# Mutating a nanobody against the BRCT domain of Vibrio cholerae DNA ligase

Target BRCT domain: AVDSALAGKIVVLTGSFTQLSRNDAKAALQALGAKVTGSVSKNTDIVFAGEAAGSKLAKATELGIQVFDEQALIEFLK

Starting nanobody: QVQLQESGGGLVQAGDSLRLSCAASGRTSSISAMGWFRQAPGKEREFVAGIYTIVGKPHYADFVKGRFTISRDNVKNTVYLQMNSLKPEDTAVYYCAAAVIGGLRGLEEDFDYWGQGTQVTVSS

Backbone model:
Amino acid sequence: AVDSALAGKIVVLTGSFTQLSRNDAKAALQALGAKVTGSVSKNTDIVFAGEAAGSKLAKATELGIQVFDEQALIEFLK
Amino acid sequence: QVQLQESGGGLVQAGDSLRLSCAASGRTSSISAMGWFRQAPGKEREFVAGIYTIVGKPHYADFVKGRFTISRDNVKNTVYLQMNSLKPEDTAVYYCAAAVIGGLRGLEEDFDYWGQGTQVTVSS
Repeated sequence: AVDSALAGKIVVLTGSFTQLSRNDAKAALQALGAKVTGSVSKNTDIVFAGEAAGSKLAKATELGIQVFDEQALIEFLK
Repeated sequence: QVQLQESGGGLVQAGDSLRLSCAASGRTSSISAMGWFRQAPGKEREFVAGIYTIVGKPHYADFVKGRFTISRDNVKNTVYLQMNSLKPEDTAVYYCAAAVIGGLRGLEEDFDYWGQGTQVTVSS
């Protein structure tokens, strides 16, 4: 098991990423123990938003869920 | 919706240390990064330091790395700037800033909320 701040977190990826593919990001998050889901809910802990993020970003904001950009995602995965 | 209140500024001598605090209130659950900017008279506001609210890895502007330390108290929603070995050129108004979308590129436009600023004056 990997000890990280993301272990056990429910995470959503949205928008277009330019530096890291979404499949690579998902695999890396899962390796750190995160649960990657397809939709934002009140149980979602974190949203990583690339460019042109749509309704998932809007819902995260409505629900008060923390949002980080792609650069932050890449840093958190190192 | 988010209010930031700086404290800890003042007049000190070169070589002294000073600790700035910034308390966040309001809808703080949506804040993903916090940081400090400074503005000296006649100059543009510049990034000093920043930190993410979930993973506490600090980011520093090149000119302050090694002398200043940013830290965060998750329970109090407060960030601190410990400023050591202060120099007269560190004289500025220091602003706390918070970002909804967490990114620490050092750009003013990425930050959504700002404090009113606290004056730091370093005499020789």

The site on the target combines helical residues (Val2, Ala5, Leu6, Leu57, Ala72, Glu75, Phe76), strand residue Ile46 and loop residues Gly64 and Gln66 through Asp69. The nanobody meets it with its three binding loops, CDR1, CDR2 and CDR3. Numbering runs sequentially along each chain, without an antibody scheme.

All structures and outcomes here are computed predictions about the interface, not measurements. Each candidate is compared with the parent sequence, the best design up to that point. Mutations are always in the nanobody.

## S29N and V100L

Q: Are S29N and V100L together a good or bad idea for binding?

A: A good idea: predicted affinity rises, and this candidate becomes the parent sequence. Before and after, CDR1 position 29 only grazes target Gly64 and Gln66, and CDR3 position 100 grazes target Val67. Nanobody Val55 gains contact with target Ala5, but the contacts explain little, and neither mutation can be credited alone.

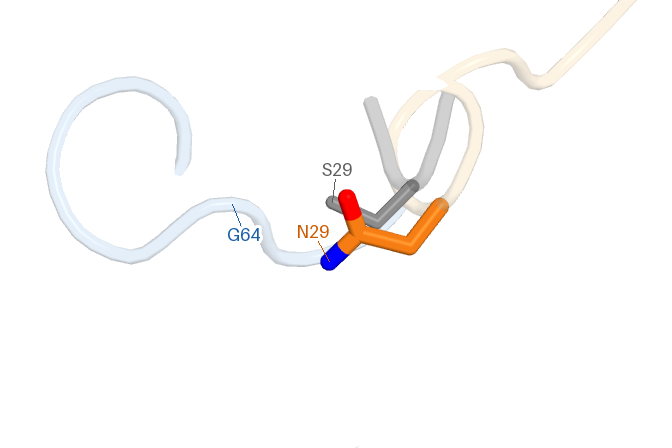
S29N near target Gly64, with the old side chain gray, the new one orange and the target blue. Each close-up shows one of several predicted models, with close polar atoms joined by dashes; the discussion ignores those that don't recur across predictions.

## S32V

Q: The S32V candidate and the parent sequence bind about equally. True or false?

A: False; it is predicted to bind worse. In CDR1, Ser32 hydrogen-bonds to the backbone of target Val67 and touches Phe68. Valine touches Gln66, Val67 and Phe68 but lacks the hydroxyl for that bond, a likely cost. In CDR3, Ile101 loses target Leu57, and the backbone bond to target Asp69 passes from Gly102 to Gly103.

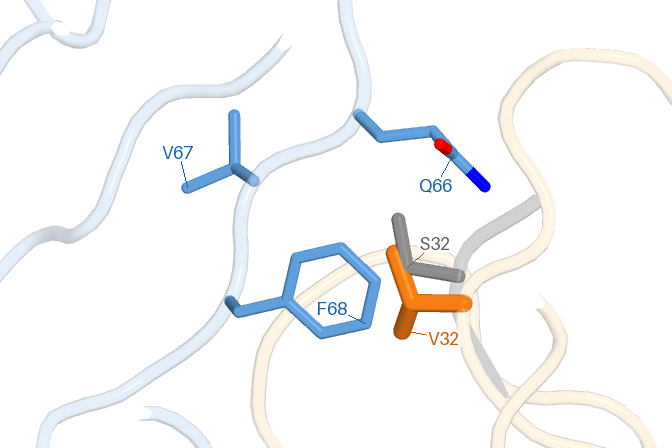
S32V beside target Gln66, Val67 and Phe68.

## I31F and S32T

Q: Would you keep or drop the candidate with I31F and S32T?

A: Drop it; predicted binding suffers badly, and no reliable complex emerges. In the parent sequence, the Ile31 backbone bonds to target Gln66, and Ser32 bonds to target Val67. Larger side chains may crowd this close CDR1 approach, though either mutation could be responsible.

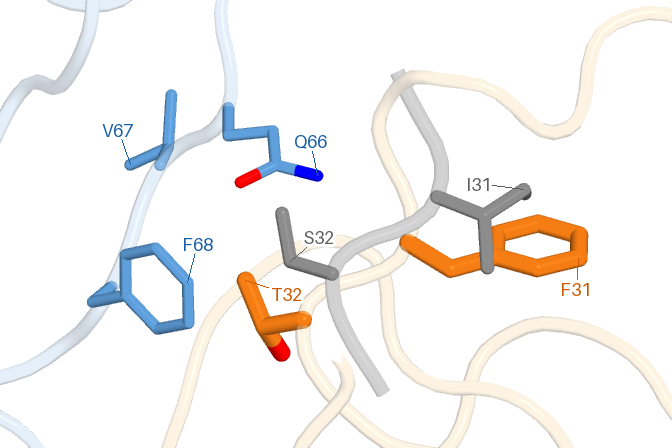
I31F and S32T with target Gln66, Val67 and Phe68.

## Y52S

Q: Is it true that Y52S leaves binding unaffected?

A: No, predicted binding falls sharply. Tyr52 in CDR2 lies against target Phe68, Ala72 and Phe76. The candidate cannot be placed with confidence, plausibly because serine is too small and polar to cover that hydrophobic patch.

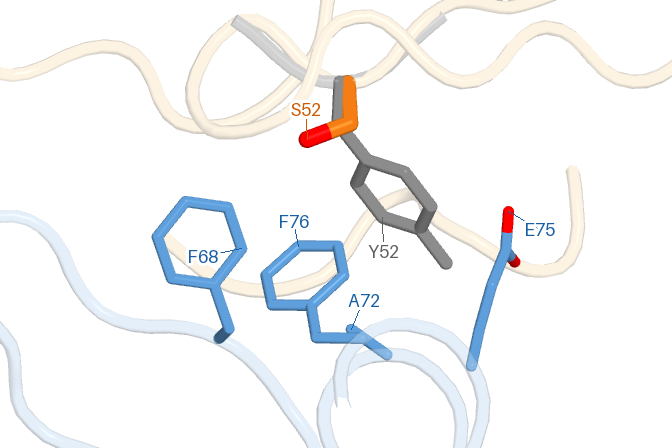
Y52S laid onto the parent's pose, with target Phe68, Ala72, Glu75 and Phe76.

## G102R

Q: Does G102R leave binding intact?

A: No, it severely impairs modelled binding and leaves the pose uncertain. Gly102 in CDR3 makes backbone-to-backbone hydrogen bonds with target Val67 and Asp69. Arginine might seem a natural partner for Asp69, but this pairing probably depends on glycine's small size and flexibility.

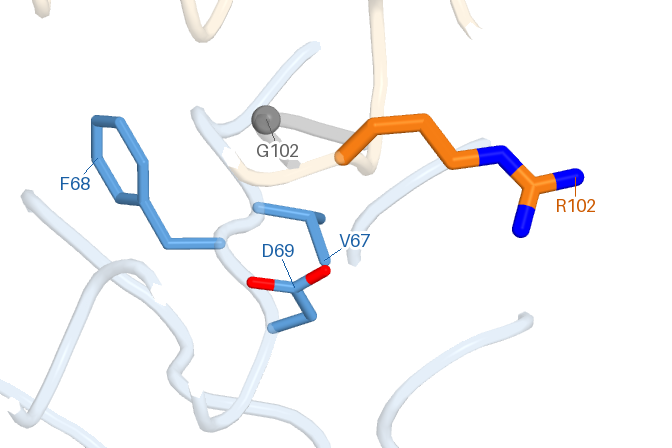
G102R near target Val67, Phe68 and Asp69.

## I54L

Q: In the computational model, does I54L tighten or loosen the complex?

A: It tightens the modelled complex, and the mutation is carried forward. In the parent sequence, CDR2 Ile54 touches target Phe68 and Phe76; leucine keeps these and adds Ala5 and Ile46. Branching farther from the backbone seems to suit this hydrophobic surface. Nanobody Tyr52 also gains target Glu75, and Val55 gains target Val2.

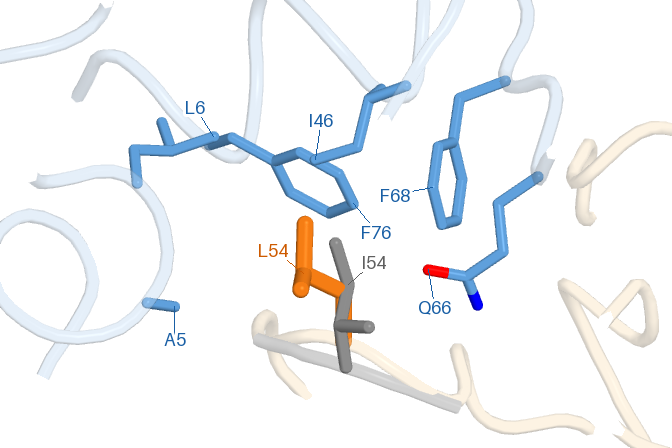
I54L among target Ala5, Leu6, Ile46, Gln66, Phe68 and Phe76.

## R27L

Q: Is R27L a good or bad idea for binding?

A: A bad idea; predicted binding drops. Arg27 in CDR1 just brushes target Glu62 and Gly64, while leucine makes no lasting contact. Lost attraction to the acidic Glu62 could matter, but such faint contacts leave the cause unclear.

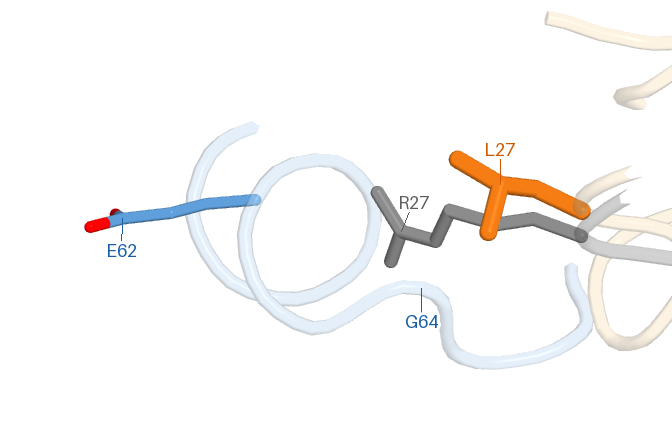
R27L near target Glu62 and Gly64.

## V55S

Q: The V55S candidate and the parent sequence bind about equally. True or false?

A: False; it is predicted to bind far worse, with no dependable placement. Val55 in CDR2 rests against target Val2 and Phe76. A small polar serine is probably a poor partner for those nonpolar side chains.

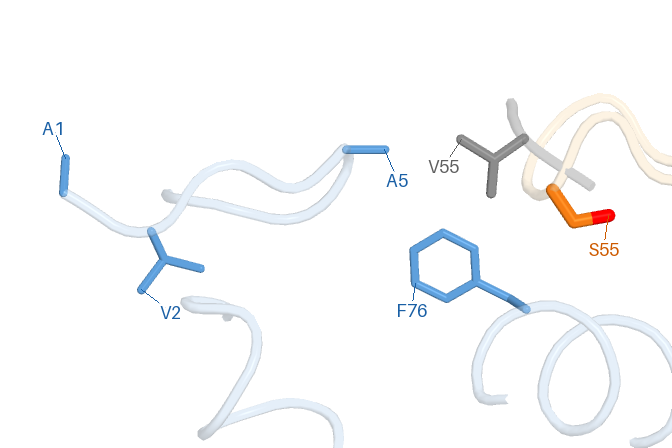
V55S with target Ala1, Val2, Ala5 and Phe76.

## Y52F

Q: Would you keep or drop the Y52F candidate?

A: Drop it; predicted binding suffers greatly and the pose becomes unreliable. Tyr52 now touches target Phe68, Ala72, Glu75 and Phe76. Phenylalanine removes only the hydroxyl, so the ring alone is apparently not enough. The parent shows no hydrogen bond from Tyr52 to the target, so its contacts do not explain so large a loss.

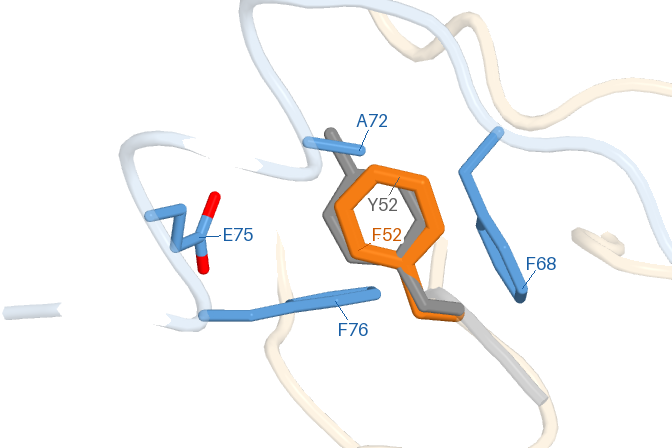
Y52F laid onto the parent's pose, with target Phe68, Ala72, Glu75 and Phe76.

## L100D

Q: Is it true that L100D leaves binding unaffected?

A: No, predicted binding drops steeply. Leucine and aspartate both merely skim target Val67, so the contacts offer no explanation. A negative charge here may disturb CDR3 or be unwelcome near a fairly acidic site.

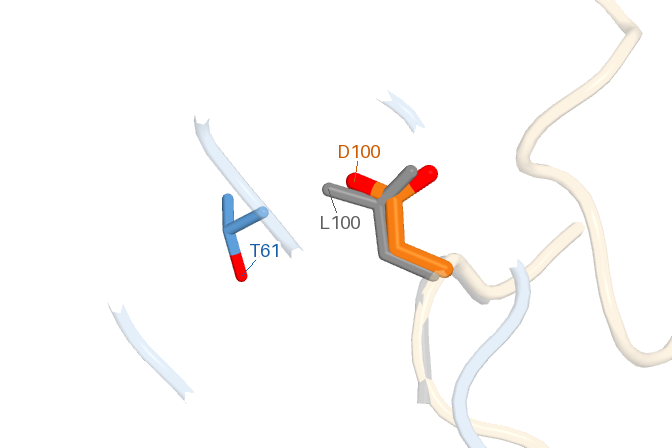
L100D near target Thr61.

## L54M and I101R

Q: Do L54M and I101R together leave binding intact?

A: No, predicted binding is heavily impaired, and the arrangement is uncertain. Leu54 sits against target Ala5, Ile46, Phe68 and Phe76, and CDR3 Ile101 against target Leu57 and Val67. Methionine stays hydrophobic but changes shape, while arginine brings charge to a nonpolar contact. Their effects cannot be separated.

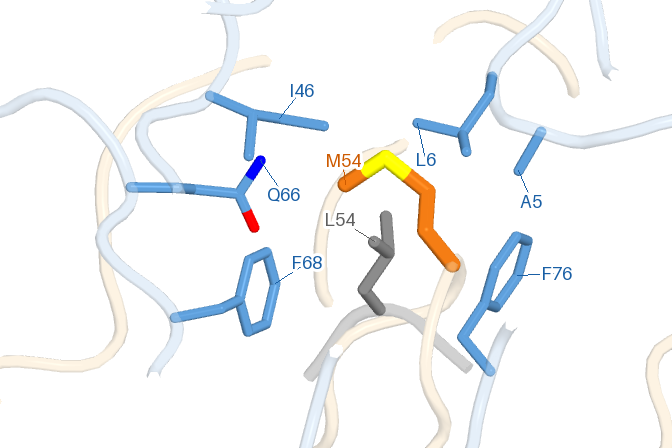
L54M among target Ala5, Leu6, Ile46, Gln66, Phe68 and Phe76.

## G56D

Q: In the computational model, does G56D tighten or loosen the complex?

A: It tightens the modelled complex, and G56D joins the parent sequence. Gly56 in CDR2 lightly touches target Glu75 and Phe76, whereas aspartate has no persistent target contact. Nanobody Tyr52 gains a hydrogen bond to Glu75, and Lys57 trades its backbone bond to Glu75 for packing against it. The benefit may be indirect, through a resettling of CDR2.

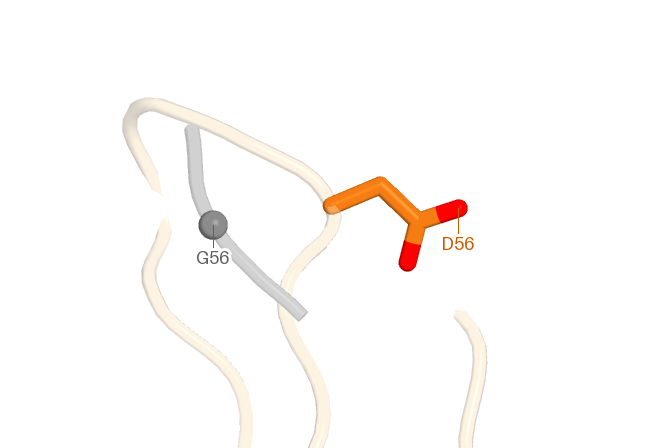
G56D with the old binder laid onto the new pose, and no target residue close enough to draw.

## I101P

Q: Is I101P a good or bad idea for binding?

A: A bad idea; predicted binding plunges, with no trustworthy pose. Ile101 nestles against target Leu57 and Val67. Proline has less reach and constrains the backbone, which may also upset the hydrogen bonds of neighboring Gly102.

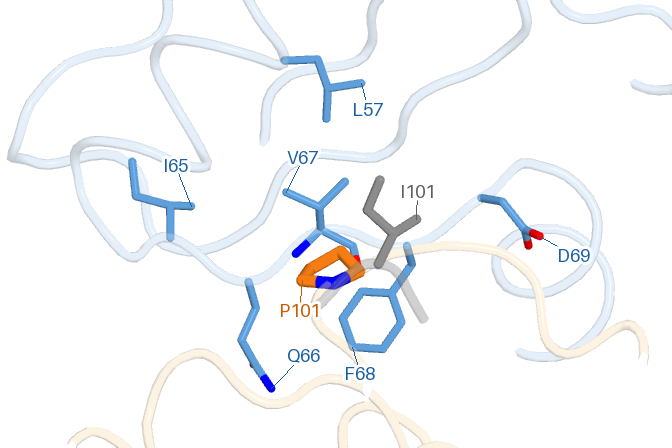
I101P laid onto the parent's pose, with target Leu57 and Ile65 through Asp69.

## Y52R

Q: The Y52R candidate and the parent sequence bind about equally. True or false?

A: False; it is predicted to bind far worse and finds no convincing position. Tyr52 now hydrogen-bonds to target Glu75 as well as touching Phe68, Ala72 and Phe76. Arginine could in principle pair with Glu75, but lacks the aromatic ring. Together with serine and phenylalanine, it suggests that both ring and hydroxyl matter.

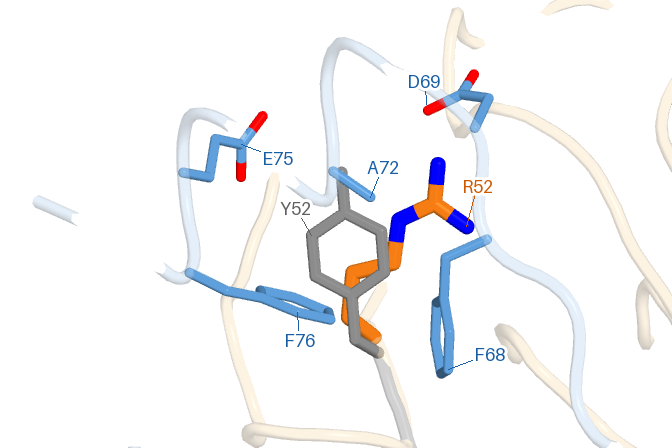
Y52R laid onto the parent's pose, with target Phe68, Asp69, Ala72, Glu75 and Phe76.

## V55D

Q: Would you keep or drop the V55D candidate?

A: Drop it; predicted binding suffers severely. Aspartate retains valine's contact with target Phe76 but loses Val2. Target Glu75 also loses its hydrogen bond from Tyr52 and its packing with Lys57. As with serine, a polar group seems ill suited to this hydrophobic spot.

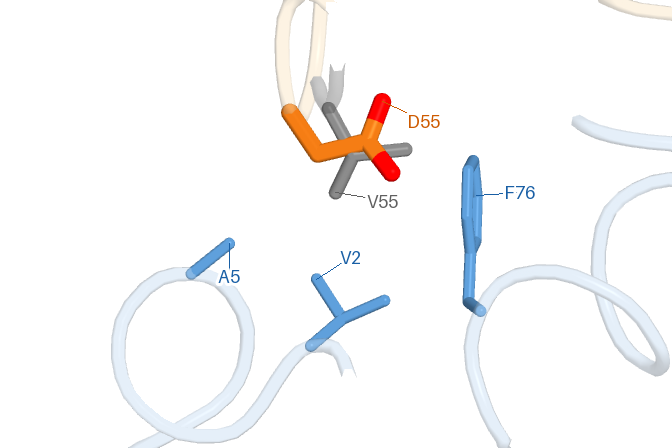
V55D with target Val2, Ala5 and Phe76.

## G102N

Q: Is it true that G102N leaves binding unaffected?

A: No, predicted binding falls a long way. Glycine's backbone bonds to target Val67 and Asp69 vanish, leaving asparagine only glancing Asp69, and Ile101 loses target Leu57. Like arginine, asparagine seems to prevent the close approach that glycine allows.

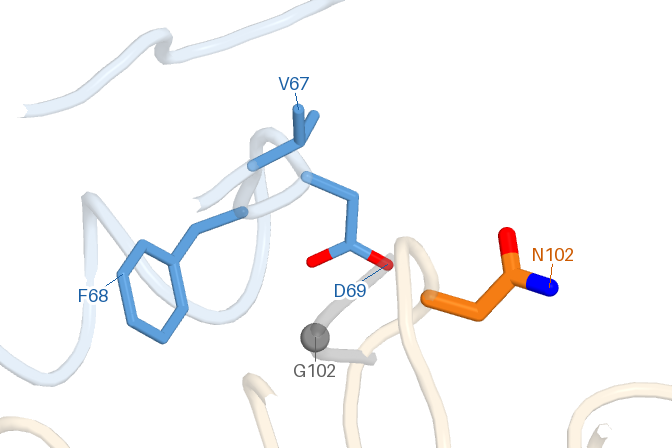
G102N near target Val67, Phe68 and Asp69.

## The final design

The best design carries S29N, I54L, G56D and V100L. It is predicted to bind far better than the starting nanobody, and its interface is modelled with confidence.

Final nanobody: QVQLQESGGGLVQAGDSLRLSCAASGRTNSISAMGWFRQAPGKEREFVAGIYTLVDKPHYADFVKGRFTISRDNVKNTVYLQMNSLKPEDTAVYYCAAALIGGLRGLEEDFDYWGQGTQVTVSS

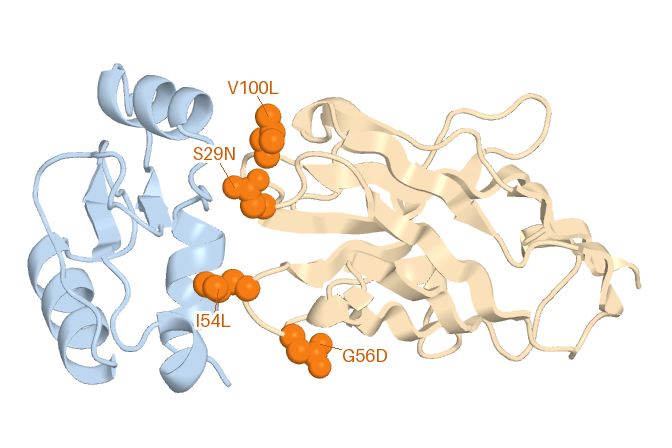
The final complex, with the target pale blue, the nanobody pale orange and the mutated side chains as orange spheres.

## What this target wants

The predictions favor a CDR2 that covers the hydrophobic patch around target Phe68 and Phe76. That means tyrosine at nanobody position 52, leucine at 54 and a nonpolar side chain such as valine at 55. Around the patch, nanobody Tyr52 and His59 hydrogen-bond to target Glu75, and Thr53 to target Gln66, although positions 53 and 59 are untested.

Along the target's loop from Gln66 to Asp69, the predictions favor a close, hydrogen-bonded fit through the nanobody's Ile31 backbone, small polar Ser32 and Gly102. Beside these, Ile101 supplies hydrophobic contact with target Leu57 and Val67. At the nanobody's margins, they favor Arg27, Asp56 and the pair Asn29 and Leu100, for less certain reasons.

They weigh against replacing nanobody Tyr52, even with phenylalanine, or adding a side chain at 102. They also disfavor polar residues at 55, valine at 32, aspartate at 100 and proline at 101.